Scientist: The target is a bacterial ribonuclease HI family protein, with this sequence: MDKTTGAIVRSETDKGWWTLHTDGASQGNPGPAGAGAVLKDPAGVLFAKVSRSLGRATNNEAEYHALILGLEEAHKLAVDRLKIMLDSELVVRQVCGQYRVKNQRLRPLYTRVMDLLQDLEAYDILHIRREQNKEADALASAAASHGSEKGKMRFKKGD

The starting design is a minibinder of 65 residues: MNYTKFERDIADEMREFLRQELAAGKRFTFEEFIEEDALDFGPPEEVPEFRAVFRHVFDEVMAEQ

Predicted complex (target, then binder):
């Protein structure tokens, strides 16, 4: 006899949690800057790497741009549940509401992050150590160093 | 200065904020800055932890004037 009514819960849990690592890099503060983001599916398999040259930006601006870049990629992929990890305790605390964002350059970026987070069914945002964020750091650093119009939008989708 | 990354990020944010406010014509003492703006950088119990960072950045920016 078919007893699939209990399986409905299984279907909803198949969405799973994606992970996003982001990092911003700046050569000077402000200086030539880049954003990097790495997205992994619920099985932990690398799904996307994205980066963007930012021109001149401060370190904190670059971190926000990286977070936006990663959240926009997750949005394009219809990600519903996302664990977000970055090496900026300041940005994490600002997004969590523990610190206010009074810097005029950061306010629009903060607002954009909050708008993108509203679209998720669930998220968690965590500060991680730099050593745990090497992939995103490498993308951001490379984008800061090789900024050109042809260097934007470099990424590879999963293999 | 051997700041942690978190202390550097806070110092950078403060520096930009102070420069922004001075450019807009605002004037304040260090204690006025602490009273009015330090709570933007966390709960009140964390302000003393960063006071030395705040003092250093404040003095640095004011010396540029």

Where does it sit on the target?

Colleague: All the structures and binding outcomes here come from computation, and none is measured. The binder's first helix lies across a patch of the target that includes Leu90 and Tyr99, with the acidic Glu63, Asp87 and Glu89 near its beginning. Acidic residues on its second helix meet Arg100 and Lys102 in a target loop, and its third helix reaches the target's Arg93. Each variant is compared with its parent, the best design up to that point.

Scientist: What does Asp9Pro do in the binder's first helix?

Colleague: It is predicted to be very damaging. In the parent, Asp9 rests against the target's Leu90 and hydrogen-bonds through its backbone to the target's Asn60. With proline, the binder cannot be placed reliably. Proline lacks the amide hydrogen a helix needs, so it probably distorts this stretch. Asp9 stays.

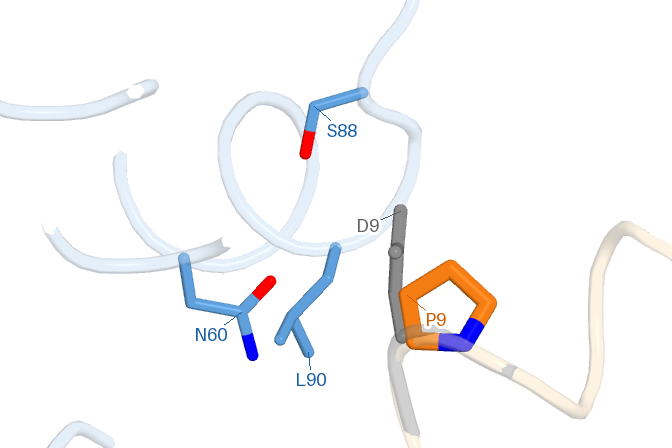
Asp9Pro, with the old side chain in gray, the new one in orange, and the target's Asn60, Ser88 and Leu90 in blue. The close-ups each come from a single predicted structure, whose polar contacts are dashed; the discussion ignores those that don't recur across predictions.

Scientist: And Phe41Tyr, in the second helix?

Colleague: That variant is a better predicted binder. Phenylalanine only grazes the target's Tyr99, whereas Tyr41 makes a backbone hydrogen bond to it. The binder's Lys5 also gains a hydrogen bond to the backbone of the target's Asp87. Neither bond uses the added hydroxyl, so the benefit may come from a small adjustment in how the binder sits. Tyr41 is carried forward.

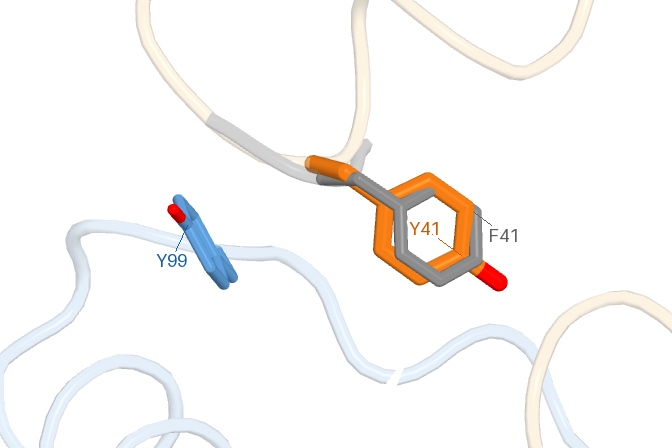
Phe41Tyr beside the target's Tyr99.

Scientist: How does Ile10Ser fare in the first helix?

Colleague: It is predicted to bind far worse, and the parent is kept. Ile10 makes only glancing contact with the target's Leu90, yet the serine variant has no dependable binding position. That contact alone doesn't explain so large a loss. Isoleucine may support the binder's own hydrophobic packing, which a small polar side chain would do poorly.

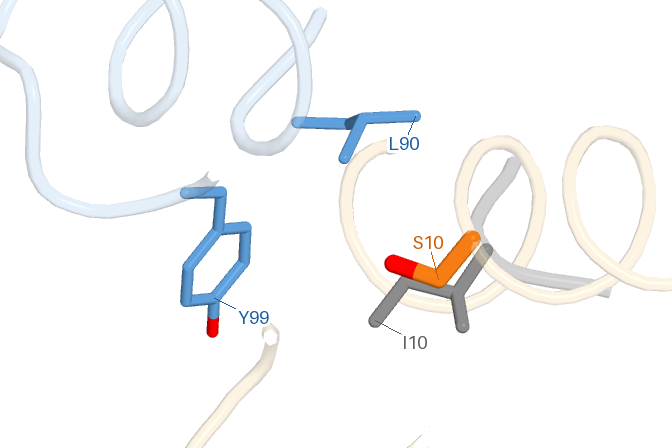
Ile10Ser, overlaid on the parent's pose, with the target's Leu90 and Tyr99.

Scientist: What about Glu46Tyr, in the third helix?

Colleague: It is inferior by the score. Glu46 forms a salt bridge with the target's Arg93 and a hydrogen bond with its Tyr99. Tyrosine lies against both and hydrogen-bonds to Arg93, but it carries no charge. The added packing apparently fails to repay the lost charge pairing, so Glu46 remains.

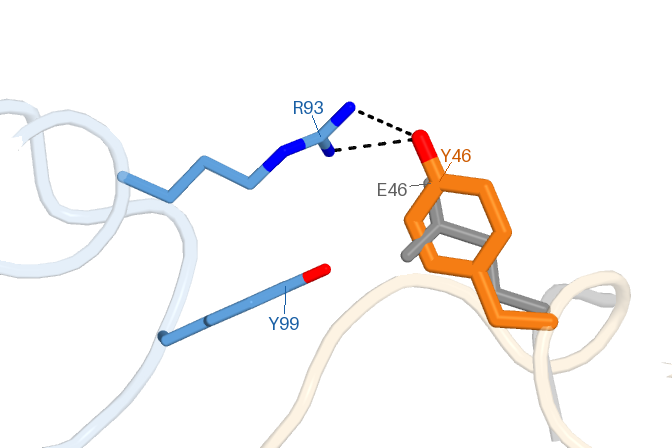
Glu46Tyr with the target's Arg93 and Tyr99.

Scientist: Suppose Asp9Glu and Glu13Asp come together in the first helix.

Colleague: The pair is predicted to be advantageous, and both enter the parent. Glu9, longer by one carbon, keeps the contacts with the target's Asn60 and Leu90 and adds hydrogen bonds to Ser88 and the backbone of Glu89 and Leu90. Backbone amides suit a carboxylate, although this one also comes near the target's negative Glu63.

At binder position 13, glutamate lies against the target's Leu90, Asn103 and Leu106, while aspartate keeps Leu90 and hydrogen-bonds to Asn103. The binder's Gln20 gains a bond to Asn103 too, and its Glu46 loses the one to the target's Tyr99. This variant alone cannot divide the credit between the mutations.

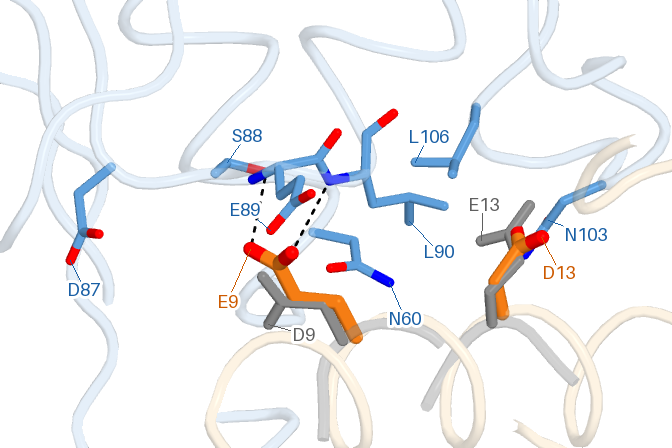
Asp9Glu and Glu13Asp among target residues including Asn60, Ser88, Glu89, Leu90 and Asn103.

Scientist: What happens with Phe6Tyr, near the start of that helix?

Colleague: It gives a poorer predicted binder. Phe6 nestles among the target's Glu89, Leu90, Arg93 and Tyr99. Tyrosine adds hydrogen bonds to Arg93 and Tyr99 but gives up the packing against Arg93, and the binder's Gln20 loses its bond to the target's Asn103. Accommodating the hydroxyl may cost more than its bonds return. Phe6 is retained.

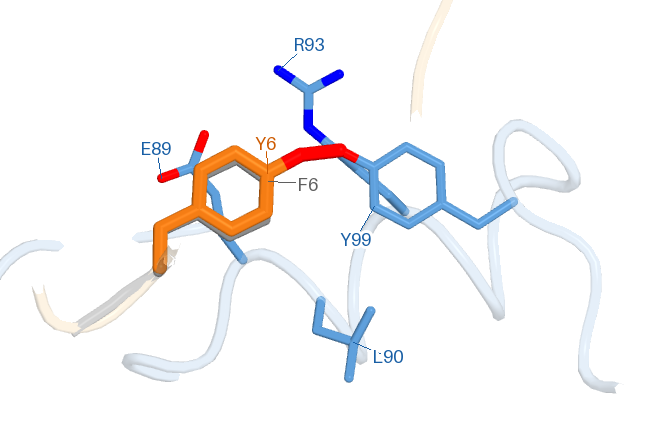
Phe6Tyr with the target's Glu89, Leu90, Arg93 and Tyr99.

Scientist: And Glu9Thr in the first helix, combined with Asp37Gln in the second?

Colleague: That combination is far inferior by the score, and neither mutation is kept. The binder adopts a different pose. Thr9 touches the target's Glu89 but has none of glutamate's hydrogen bonds. Asp37's salt bridge to the target's Lys102 is gone, and Gln37 merely brushes the target's Asn29. Either loss could be responsible, or both.

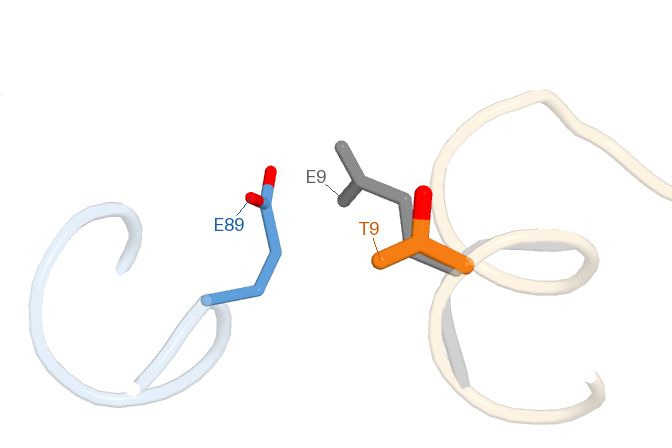
Glu9Thr beside the target's Glu89, with the parent overlaid on the variant's pose.

Scientist: What does Met62Glu do, toward the end of the third helix?

Colleague: It is predicted to be tolerated, with essentially no change. Neither side chain has a lasting contact with the target, which probably explains the indifference. The parent keeps Met62.

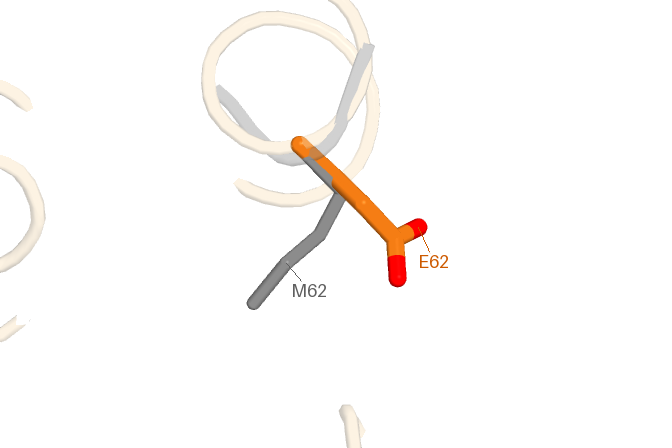
Met62Glu, with no target residue near enough to draw.

Scientist: What about Asp13Glu, which restores the starting residue?

Colleague: The variant is predicted to bind worse. Glu13 hydrogen-bonds to the target's Gln94 and Asn103 but lacks aspartate's contact with Leu90. The binder's Glu46 regains its bond to the target's Tyr99, while its Gln20 loses the one to Asn103. This isolates position 13: with Glu9 present, the shorter acid is favored, perhaps because it fits more snugly beside Leu90 and Asn103. Asp13 stays.

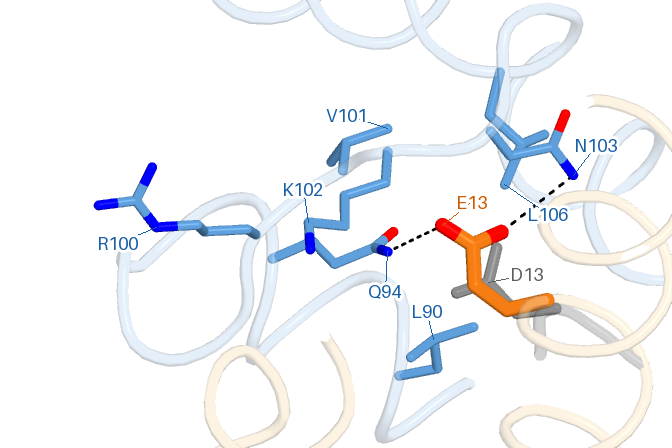
Asp13Glu with target residues including Leu90, Gln94 and Asn103.

Scientist: How does the neighboring Asp12Lys turn out?

Colleague: It is a much poorer predicted binder and is dropped. Asp12 hydrogen-bonds to Asn29 in a target loop, and with lysine no trustworthy pose emerges. Lysine is longer, oppositely charged and unable to accept a hydrogen bond through its side chain. Any of those could matter, though the lost bond hardly explains the size of the effect.

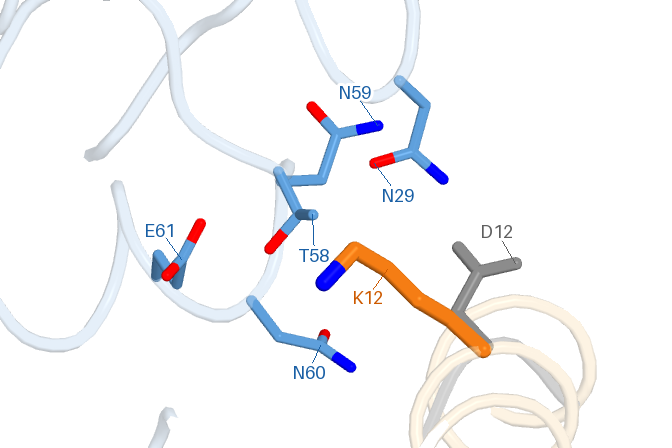
Asp12Lys, overlaid on the parent's pose, with target residues including Asn29, Thr58 and Asn60.

Scientist: And Glu9Tyr?

Colleague: That mutation is predicted to be severely damaging. Tyr9 keeps the backbone bond to the target's Asn60, lies against Glu63, Ser88 and Leu90, and hydrogen-bonds to Glu63. However, glutamate's bonds to Ser88 and the backbone of Glu89 and Leu90 disappear, and the binder's Lys5 loses its hold on the target's Glu63 and Asp87. The ring seems to crowd a space better suited to a carboxylate, so Glu9 remains.

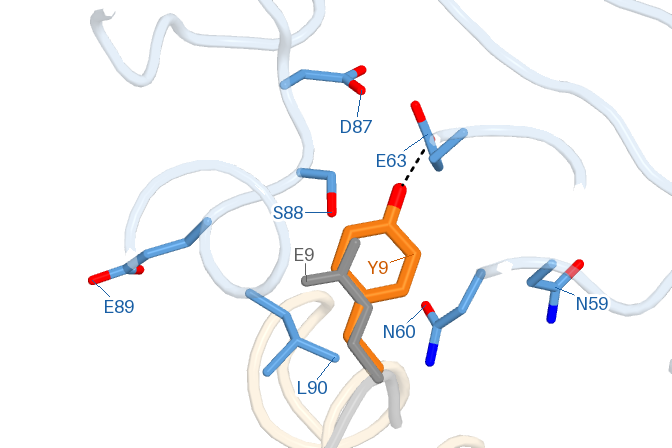
Glu9Tyr with target residues including Asn60, Glu63, Asp87, Ser88 and Leu90.

Scientist: What does Gly42Met do, in the loop after the second helix?

Colleague: It is far superior by the score and joins the parent. Glycine scarcely reaches the target's Gln98 and Tyr99, whereas methionine lays a flexible hydrophobic side chain against Tyr99. The binder's Ile10 now meets that tyrosine too, its Asp13 bonds to the target's Gln94, and its Asp37 presses against the target's Lys102.

In exchange, the binder's Lys5 loses its bond to the backbone of the target's Asp87, and its Asp40 loses a backbone bond with the target's Arg100 and its packing against Lys102. Fuller burial of Tyr99 is a plausible source of the gain.

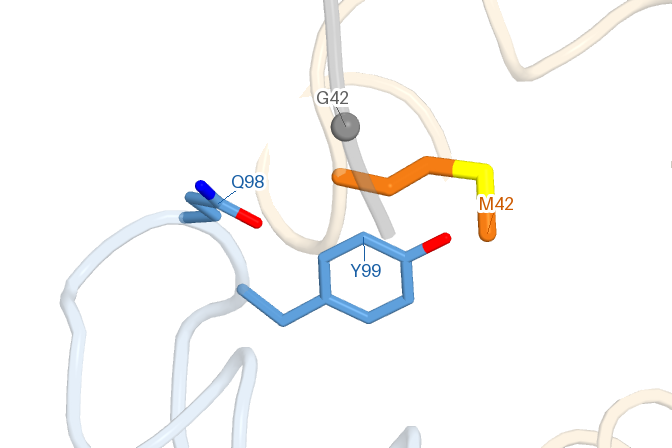
Gly42Met beside the target's Gln98 and Tyr99.

Scientist: How does Glu9Tyr behave with Met42 in place?

Colleague: It is predicted to bind worse than this parent too, though the drop is smaller. Tyrosine again trades the bonds to the target's Ser88 and adjoining backbone for one to Glu63, and the binder's Lys5 loses its salt bridge. Extra packing against the target's Asn59 and Asn60 apparently cannot compensate. Glu9 is kept.

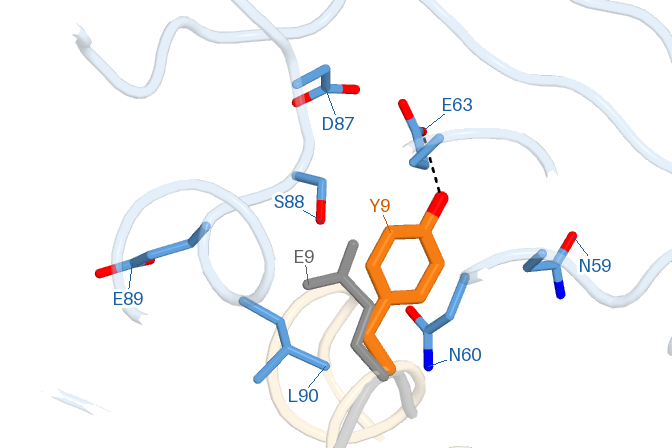
Glu9Tyr with target residues including Asn59, Asn60, Glu63 and Ser88.

Scientist: What about reversing a charge in the first helix with Lys5Glu?

Colleague: The variant is about level with the parent by the score. Lys5 pairs with the target's Glu63 and touches Asp87, while Glu5 pairs with the target's Arg130. The binder's Glu9 also no longer sits close to the like-charged Glu63. These changes may roughly cancel, and the parent keeps Lys5.

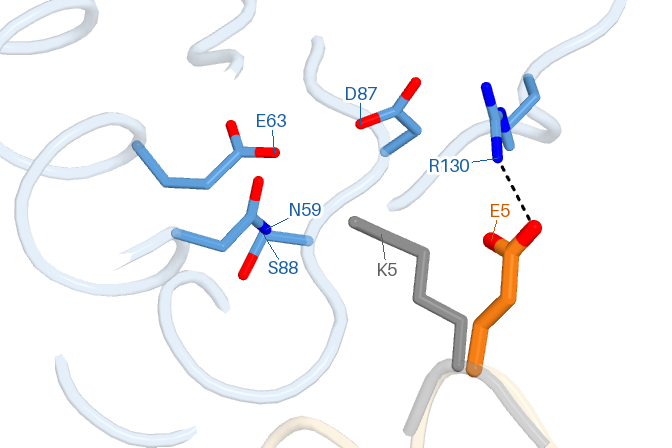
Lys5Glu with target residues including Glu63, Asp87 and Arg130.

Scientist: And Asp40Ser, in the second helix?

Colleague: It is predicted to be tolerated, with no clear gain or loss. Asp40 forms salt bridges with the target's Arg100 and Lys102. Serine offers just a hydrogen bond to Lys102, and the binder's Asp37 loses its packing against that lysine. The bridges may be worth little overall, as is common where water competes for the charges. Asp40 stays.

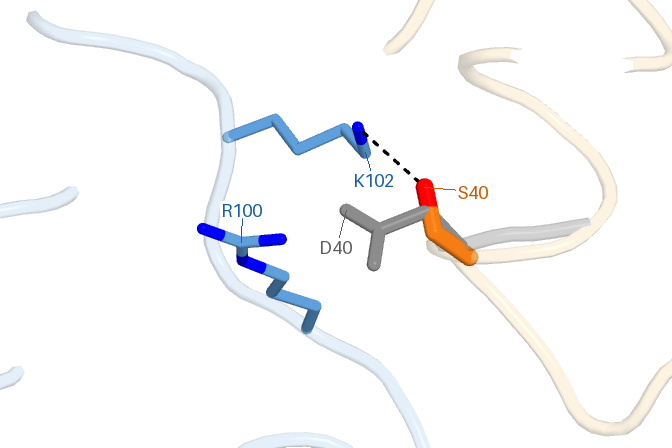
Asp40Ser with the target's Arg100 and Lys102.

Scientist: What comes of Phe6Lys together with Tyr41Trp?

Colleague: The result is a poorer predicted binder, so neither is adopted. Lys6 forms a salt bridge with the target's Glu89 and a hydrogen bond with Tyr99, but it loses phenylalanine's packing against Leu90 and Arg93 and brings a positive charge near that arginine. Trp41 keeps the backbone pairing with the target's Arg100 and adds contact there, while giving up tyrosine's contacts with Tyr99 and Lys102.

Among other shifts, the binder's Ile10 leaves Tyr99, and its Glu16 and Gln20 lose their bonds to the target's Asn103. Poorer hydrophobic packing is a reasonable explanation, but neither mutation can be blamed alone.

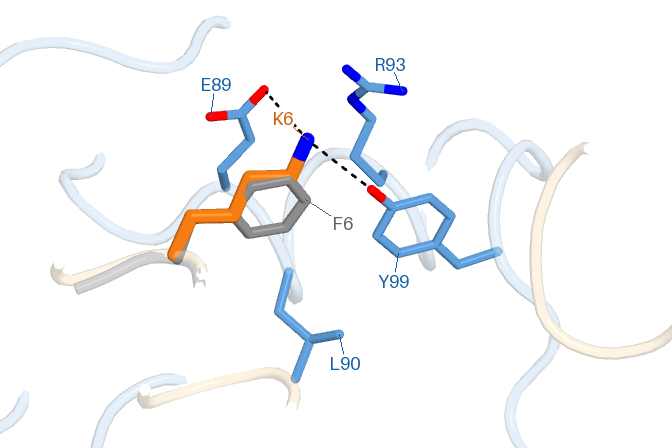
Phe6Lys with the target's Glu89, Leu90, Arg93 and Tyr99.

Scientist: Which design is best overall?

Colleague: The one carrying Asp9Glu, Glu13Asp, Phe41Tyr and Gly42Met. It is predicted to bind far better than the start, with a confidently modelled interface. Its sequence is: MNYTKFEREIADDMREFLRQELAAGKRFTFEEFIEEDALDYMPPEEVPEFRAVFRHVFDEVMAEQ

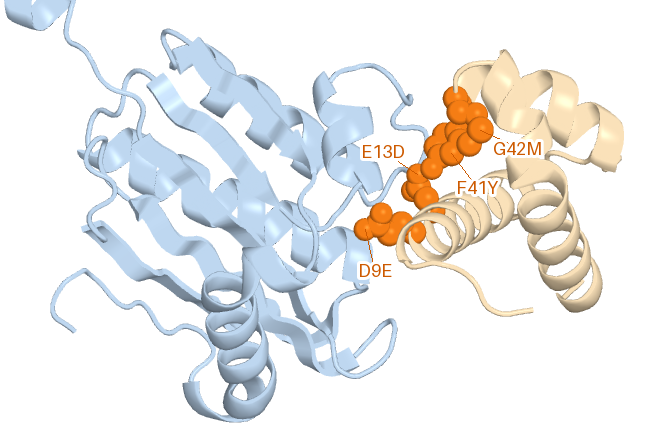
The whole final complex, with the target in pale blue, the binder in pale orange, and the side chains that differ from the start as orange spheres.

Scientist: So what does this target want from a binder?

Colleague: The predictions favor hydrophobic cover over the target's Tyr99, supplied by the binder's Phe6, Ile10, Tyr41, Met42 and Pro43, with Phe6 also reaching the target's Leu90. Around that patch they favor well-fitted acids on the binder: Glu9 for the target's Ser88 and adjoining backbone, Asp12 for Asn29, the short Asp13 for Gln94 and Asn103, and Glu46 for Arg93. Salt bridges appear to differ in value, since the binder tolerates glutamate at position 5 and serine at 40, as it does glutamate away from the interface at 62.

They disfavor proline or tyrosine at binder position 9, serine at 10, lysine at 12, the longer acid at 13 alongside Glu9, and tyrosine at 6 or 46. Several of those form new hydrogen bonds and are still predicted to bind worse, so a new bond has to be weighed against the packing or charge pairing it replaces.